Interviewer: A leucine at the end of a helix, just ahead of an acidic loop, marks the site on our target, a lysozyme inhibitor LprI-like N-terminal domain-containing protein from Pseudomonadota.

The target sequence is: MWALNFNKMNIRFITLFAGVLLCVTANAQTQADLNDDACATYQAADKKLNAVYQQVLKQHQDDVNFTAKLRKAQRAWLAFRDTELEAIYPAANKQVEYGSVYSMCNCLEQTALINQRIEQLSGWLDAEEGDVCQGSR

The starting nanobody is: EVKLVESGGGLVQPGGSLRLSCAASGFKFSTARMGWYRQTPGKQRDLVADILLDVVINYGDSVKGRFTISRDNTKNTVYLQMNSLKPEDTAVYYCARKRNGGYGSIYYWGQGTQVTVSS

Backbone model:
């Protein structure tokens, strides 16, 4: 029995052509594909975080007291990120407990934390008069 | 005083292109987060694209791959190149400066420029 179409591309025509089979598989993302996409997004976010962090350090390079304290804050944030992920996914064997989605979910969680940190760091790049709580920002 | 002035809107056929410009003054432009938002009547302003430095760029899902945000720090200008325009891209487009004040975002808006995609 042919499976009826669930999208614009027809579901498998059994034994007709390898090309038809390939078209059906090309429309369906595997969990491995989703994991790769999420973790590529994480790697891109990490690169953006490092760029923002280095720009803050560069812009403030003459303030050694501030840059030393920002480096300490960034190390603490990296430790927070790692321990937060361990709290979200505490099982020793991630694959047994969480299954094949673990890599995707972990990379999505890391990306979310990184984007929040980029926003925090951007405060040192965009000076605003009138913020009495501005500090070094 | 923050001032943002958009230009480049207009009427274009589906599949066509437009380039929006936003001239900025009254703040340090080179390290500010700049963005484009759009609004249709009765709806909230939606993020189209934003840019922090030349490397931190975000796009709305519906425009990714078709629109490109860029900035020229020597002219204090942010651009939106809009390609492969669709009728659903019809909206008022606003230039924005977004500042993270630690307790929430502060936005400064331009007056907007109309983009109409119609046959």
């Amino acid at each position: 029995m042919w499976a009826l179409n669930f999208n614009k591309m027809n579901i498998r025509f059994i034994t007709l052509f390898a090309g038809v089979l390939l078209c059906v598989t090309a429309n369906a993302q595997t969990q491995a594909d989703l994991n790769d996409d999420a973790c590529a997004t994480y790697q891109a976010a990490d690169k953006k975080l490092n760029a923002v962090y280095q720009q803050v350090l560069k812009q403030h390079q003459d303030d050694v007291n501030f840059t030393a304290k920002l480096r300490k804050a960034q190390r603490a944030w990296l430790a927070f990120r790692d321990t937060e992920l361990e709290a979200i996914y505490p099982a020793a064997n991630k694959q047994v407990e969480y299954g094949s989605v673990y890599s995707m979910c972990n990379c999505l969680e890391q990306t979310a934390l990184i984007n929040q940190r980029i926003e925090q760091l951007s405060g040192w790049l965009d000076a605003e008069e009138g913020d009495v709580c501005q500090g070094s920002r | 005083e923050v001032k943002l002035v958009e230009s480049g809107g207009g009427l274009v056929q589906p599949g066509g292109s437009l380039r929006l410009s936003c001239a900025a003054s009254g703040f340090k432009f080179s390290t500010a987060r700049m963005g484009w938002y759009r609004q249709t009547p009765g709806k909230q302003r939606d993020l189209v694209a934003d840019i922090l430095l030349d490397v931190v760029i975000n796009y709305g899902d519906s425009v990714k791959g078709r629109f490109t945000i860029s900035r020229d720090n020597t002219k204090n200008t942010v651009y939106l190149q809009m390609n492969s325009l669709k009728p659903e891209d019809t909206a008022v487009y606003y230039c924005a400066r977004k500042r993270n004040g630690g307790y929430g975002s502060i936005y400064y808006w331009g007056q907007g420029t109309q983009v109409t995609v119609s046959s």

How do they meet?

Designer: All structures and binding effects here come from computer modelling, not measurement. Numbering runs sequentially along each chain, without an antibody scheme. The binder's T31 and L53 rest against that leucine, target L125. Binder R33 pairs with target E119, while R97 and R99 in CDR3 form salt bridges to the acidic loop. This is our first baseline, and every substitution is in the binder.

Interviewer: What do A32→R and R99→N do together?

Designer: The pair is predicted to be harmful. In the baseline, A32 in CDR1 grazes target D126, while R99 hydrogen-bonds to the D126 backbone and bridges to E128 and D131. The variant has no reliable pose, and neither substitution can be blamed alone.

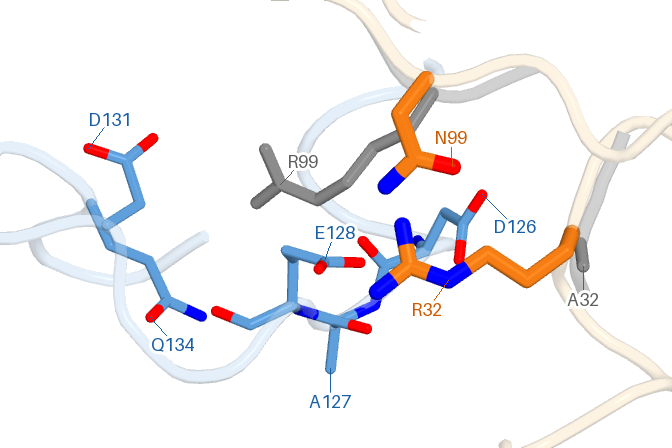
A32→R and R99→N are overlaid on the baseline pose near target D126, E128 and D131, with old side chains gray, new ones orange and target residues blue. In every panel, a dashed line is a polar contact in that particular model; the discussion ignores those that don't recur across predictions.

Interviewer: And L53→T?

Designer: It is predicted to be harmful. L53 in CDR2 lies against target V52, Q55 and L125. Threonine is shorter and more polar, so it probably covers this largely greasy patch poorly, though its placement is uncertain.

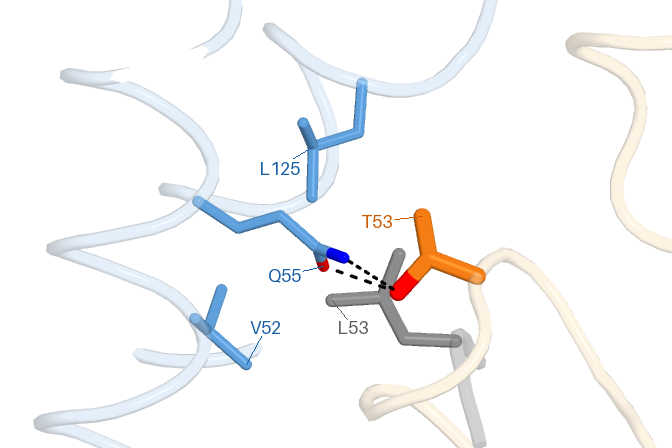
L53→T is shown with target V52, Q55 and L125.

Interviewer: How does R99→Y fare?

Designer: The prediction is that it's harmful. Tyrosine cannot reproduce arginine's salt bridges to target E128 and D131, and its large, rigid ring may fit badly. Without a dependable pose, charge and shape can't be separated.

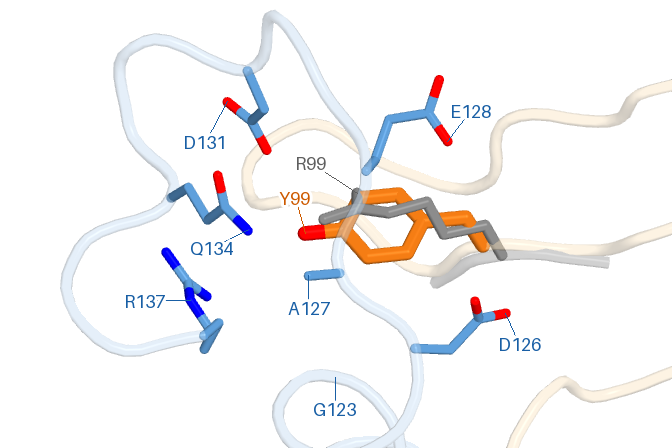
R99→Y is shown with target D126, E128 and D131.

Interviewer: What about V55→W?

Designer: That is also predicted to be harmful. V55 in CDR2 only brushes target K48 and A51. There may be too little room beside that helix for tryptophan, but the model cannot place the variant with confidence.

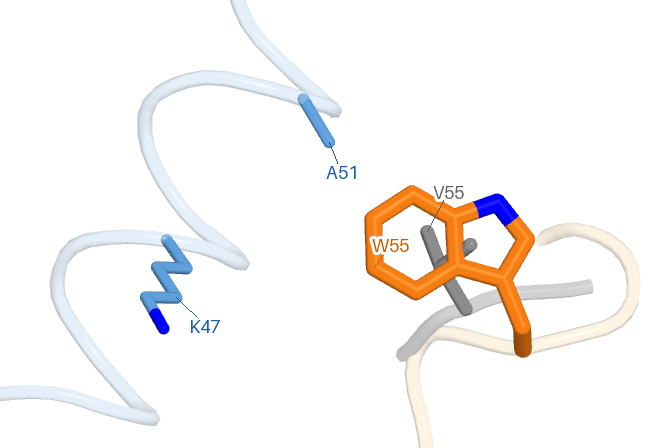
V55→W appears beside target K47 and A51.

Interviewer: Suppose L52→Y comes with I57→V.

Designer: Together they are predicted to be harmful, so the start remains the baseline. In CDR2, L52 lightly touches target V52, I118, S122 and L125, and I57 skims K48. Tyrosine might crowd the helices, although the new contacts are unknown and the valine could contribute.

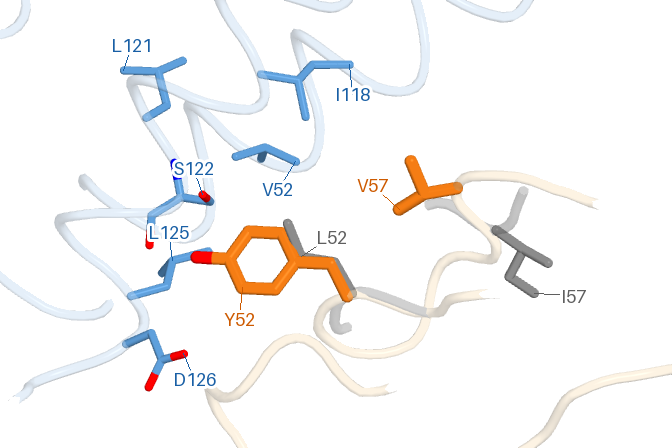
L52→Y and I57→V are overlaid on the baseline pose near target V52, I118, S122 and L125.

Interviewer: What happens with R33→T and R99→H?

Designer: This combination is predicted to be helpful and becomes the baseline. In CDR1, T33 gives up arginine's salt bridge to target E119 and just grazes S122 and D126. H99 keeps the hydrogen bond to the target's D126 backbone and the packing against E128, without the salt bridges. Binder Y108 also gains packing against E128. Those arginine bridges therefore seem dispensable, though either substitution could drive the gain.

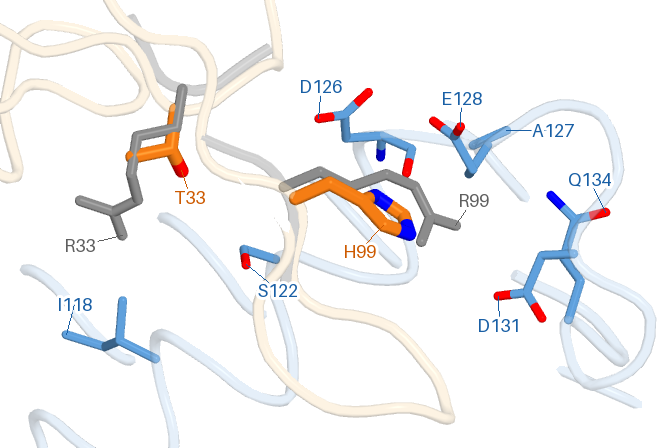
R33→T and R99→H are shown with target S122, D126 and E128.

Interviewer: From there, how about H99→R with N100→P?

Designer: They are predicted to be harmful. R99 lies against target D126 and E128 but lacks histidine's backbone hydrogen bond. N100 in CDR3 hydrogen-bonds to target S122 and the E119 backbone, whereas proline only nestles against E119, S122 and G123. Binder S105 gains a hydrogen bond to E119, and binder Y103 leaves target C133. The lost bonds or proline's stiffness may be responsible.

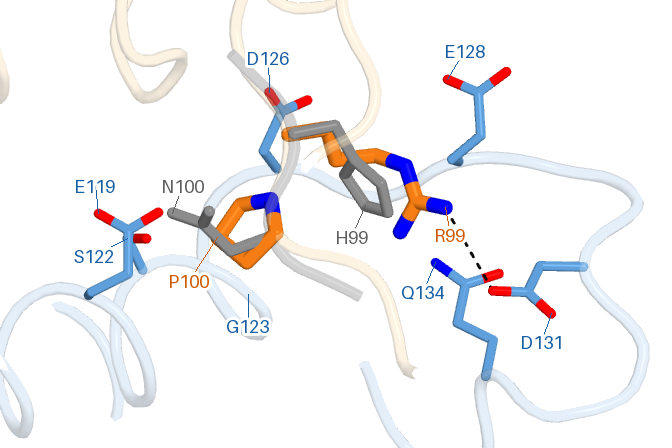
H99→R and N100→P appear with target E119, S122, D126 and E128.

Interviewer: And I57→Q with K98→H?

Designer: The predicted effect is very harmful. I57 has only a glancing contact with target K48, but K98 in CDR3 forms a salt bridge with target E119 in this baseline. A shorter, mostly neutral histidine would probably lose it. That is an inference, since two residues change and no trustworthy pose emerges.

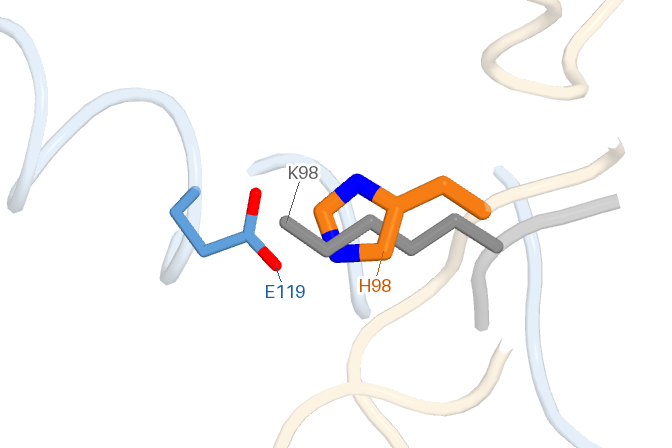
K98→H is shown beside target E119.

Interviewer: What of K98→G with G101→R?

Designer: These too are predicted to be very harmful. Glycine removes the side chain that reaches target E119 and may loosen CDR3. G101, in the same loop, scarcely meets target D131 and R137. The variant's pose is unresolved, so this says little about the arginine itself.

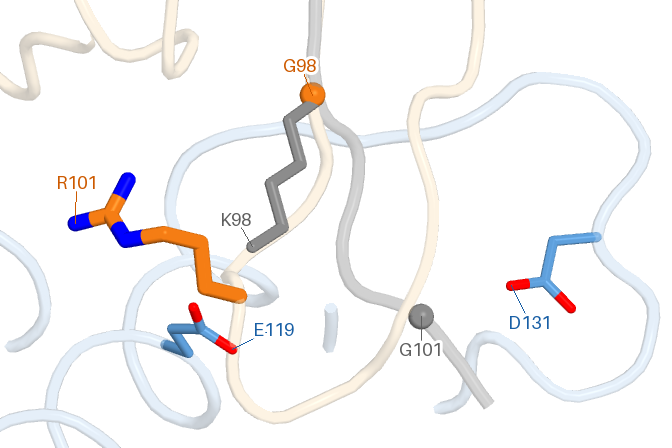
K98→G and G101→R are overlaid on the baseline pose near target E119 and D131.

Interviewer: How do L52→I and Y108→H compare with the baseline?

Designer: They are predicted to be strongly harmful. L52 sits lightly against the target helices, while Y108 in CDR3 both hydrogen-bonds to and leans on target E128. Isoleucine branches closer to the backbone and histidine has less reach, but with no credible pose, the cause stays open.

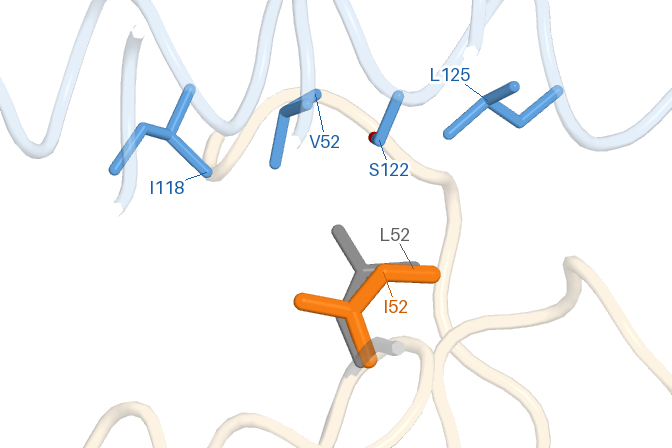
L52→I is overlaid on the baseline pose near target V52, I118, S122 and L125.

Interviewer: What about H99→I with Y108→N?

Designer: The pair is predicted to be helpful, and both carry forward. I99 loses the hydrogen bond to the target's D126 backbone and rests against A127 and E128. N108 makes no lasting contact, so tyrosine's hold on E128 appears optional. Binder R97 trades its bridge to target E128 for one to E129, and binder V56 gains packing against target I118. A modest resettling of the interface may explain the benefit.

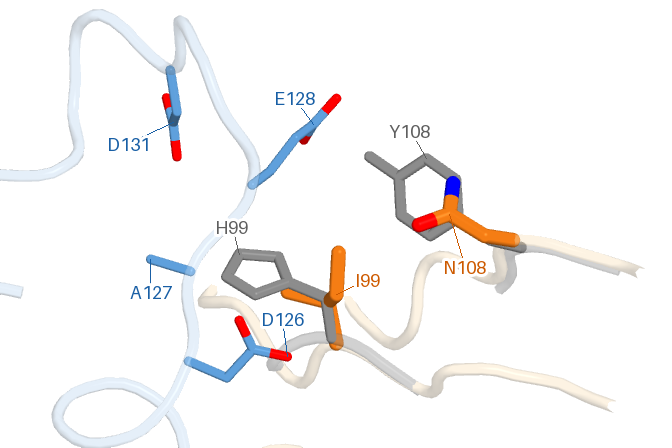
H99→I and Y108→N are shown with target D126, A127 and E128.

Interviewer: And I99→R with N100→P on that baseline?

Designer: This is predicted to be very harmful. R99 replaces isoleucine's packing with a salt bridge to target E128. Proline touches target S122 and G123 but loses asparagine's hydrogen bond to S122. The binder's R97 and K98 lose their bridges to E129 and E119, and its L53 leaves L125. New contacts from binder Y107 to target E128 apparently don't compensate.

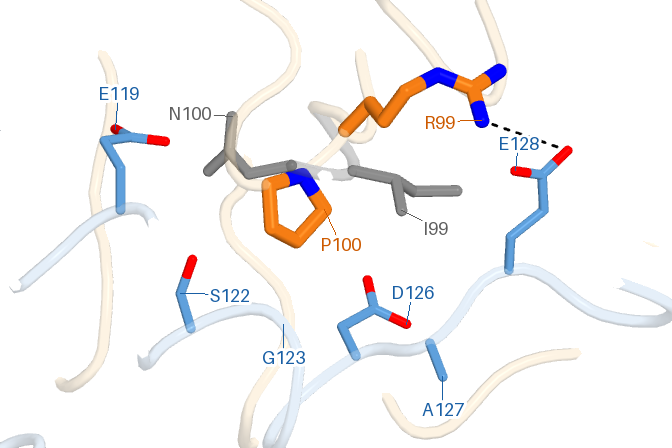
I99→R and N100→P appear with target E119, S122, G123 and E128.

Interviewer: What do K28→N and K98→H give?

Designer: A design in which the changes are predicted to be strongly harmful. K28 in CDR1 only skims target Q59, whereas K98 bridges to target E119. Neither replacement holds a steady contact, and binder R97 loses target E129. Position 98 is the likelier cause, though it isn't isolated.

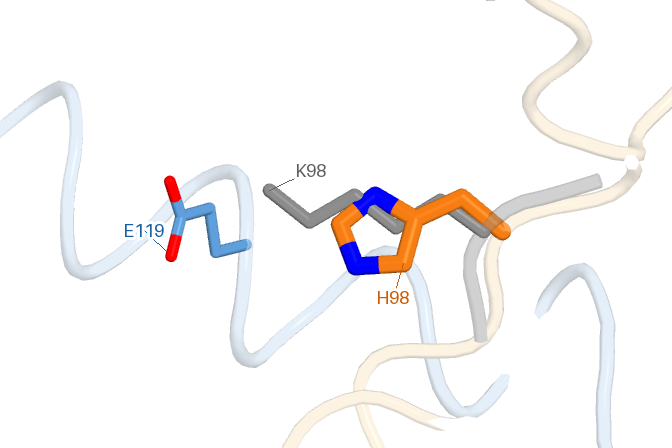
K98→H appears with target E119.

Interviewer: How about G101→R alone?

Designer: It is predicted to be helpful and joins the baseline. Glycine has no stable contact here, while arginine hydrogen-bonds to the target's G123 backbone, bridges to D131 and lies against R137 despite their like charges. Binder I99 adds packing against target D126. These gains seem to outweigh the contacts that binder A32, L53 and R97 lose with D126, L125 and E129, respectively. This also points to K98→G as the problem in the earlier pairing, although the baselines differ.

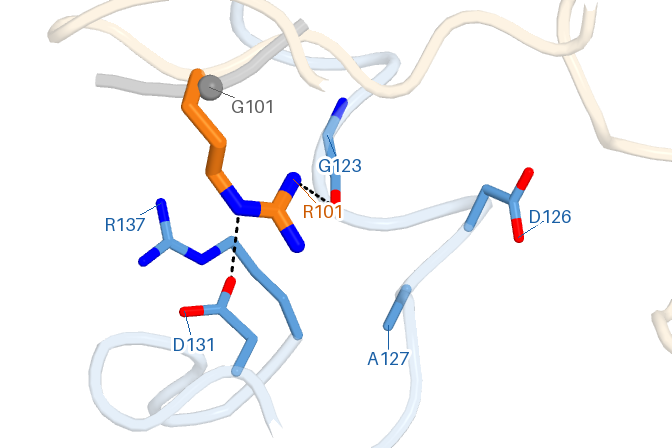
G101→R is shown with target G123, D131 and R137.

Interviewer: And R97→N with R101→N?

Designer: Together they are predicted to be very harmful. R97 bridges to target D126 and hydrogen-bonds to the A127 backbone, while R101 holds target D131 and G123. Asparagines lack both the charge and the reach, which plausibly releases the acidic loop. No reliable pose remains, and their separate costs are unknown.

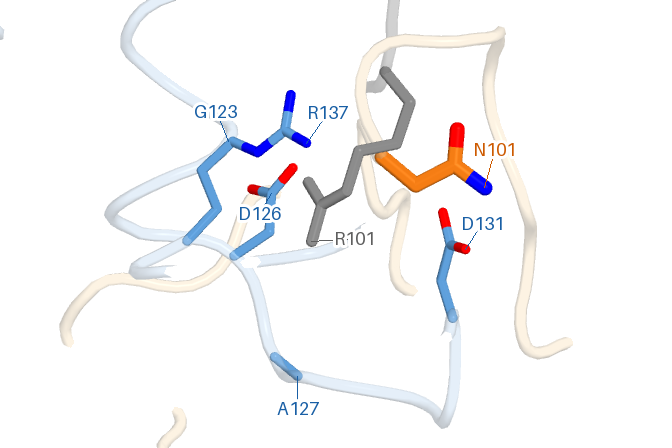
R101→N is shown with target G123, D131 and R137.

Interviewer: Which design ranks highest overall?

Designer: The one carrying R33→T, R99→I, G101→R and Y108→N. It is predicted to be far better than the start, with moderate confidence in its modelled interface.

Its sequence is: EVKLVESGGGLVQPGGSLRLSCAASGFKFSTATMGWYRQTPGKQRDLVADILLDVVINYGDSVKGRFTISRDNTKNTVYLQMNSLKPEDTAVYYCARKINRGYGSIYNWGQGTQVTVSS

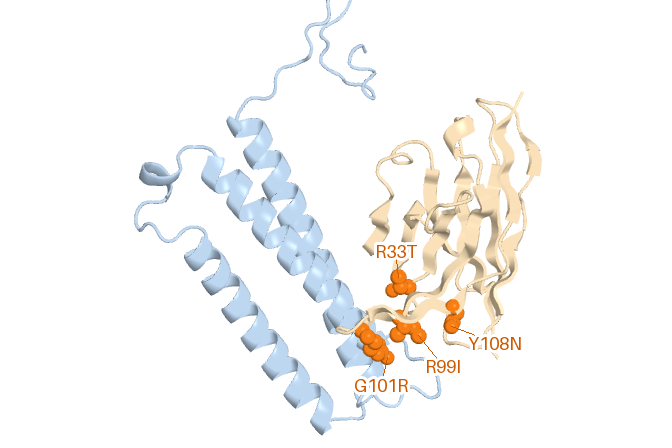
The whole complex shows the target in pale blue and the binder in pale orange, with side chains that differ from the start as orange spheres.

Interviewer: So what does this target want from a binder?

Designer: The predictions favor well-placed positive charges in CDR3, with binder R97 facing target D126 and R101 facing D131. They also favor keeping K98, although its bridge to target E119 isn't among the top design's main contacts. Charge isn't needed everywhere: isoleucine at binder position 99 fits against the acidic loop, and asparagine at 100 supplies a hydrogen bond to target S122. Along the target helices, binder T31, L53 and V56 provide packing, with leucine preferred over threonine at 53.

They disfavor tryptophan at binder position 55 and tyrosine at 99. On the evidence of paired substitutions only, they also argue against replacing L52 or K98, putting proline at 100, or exchanging both loop-gripping arginines for short, neutral side chains.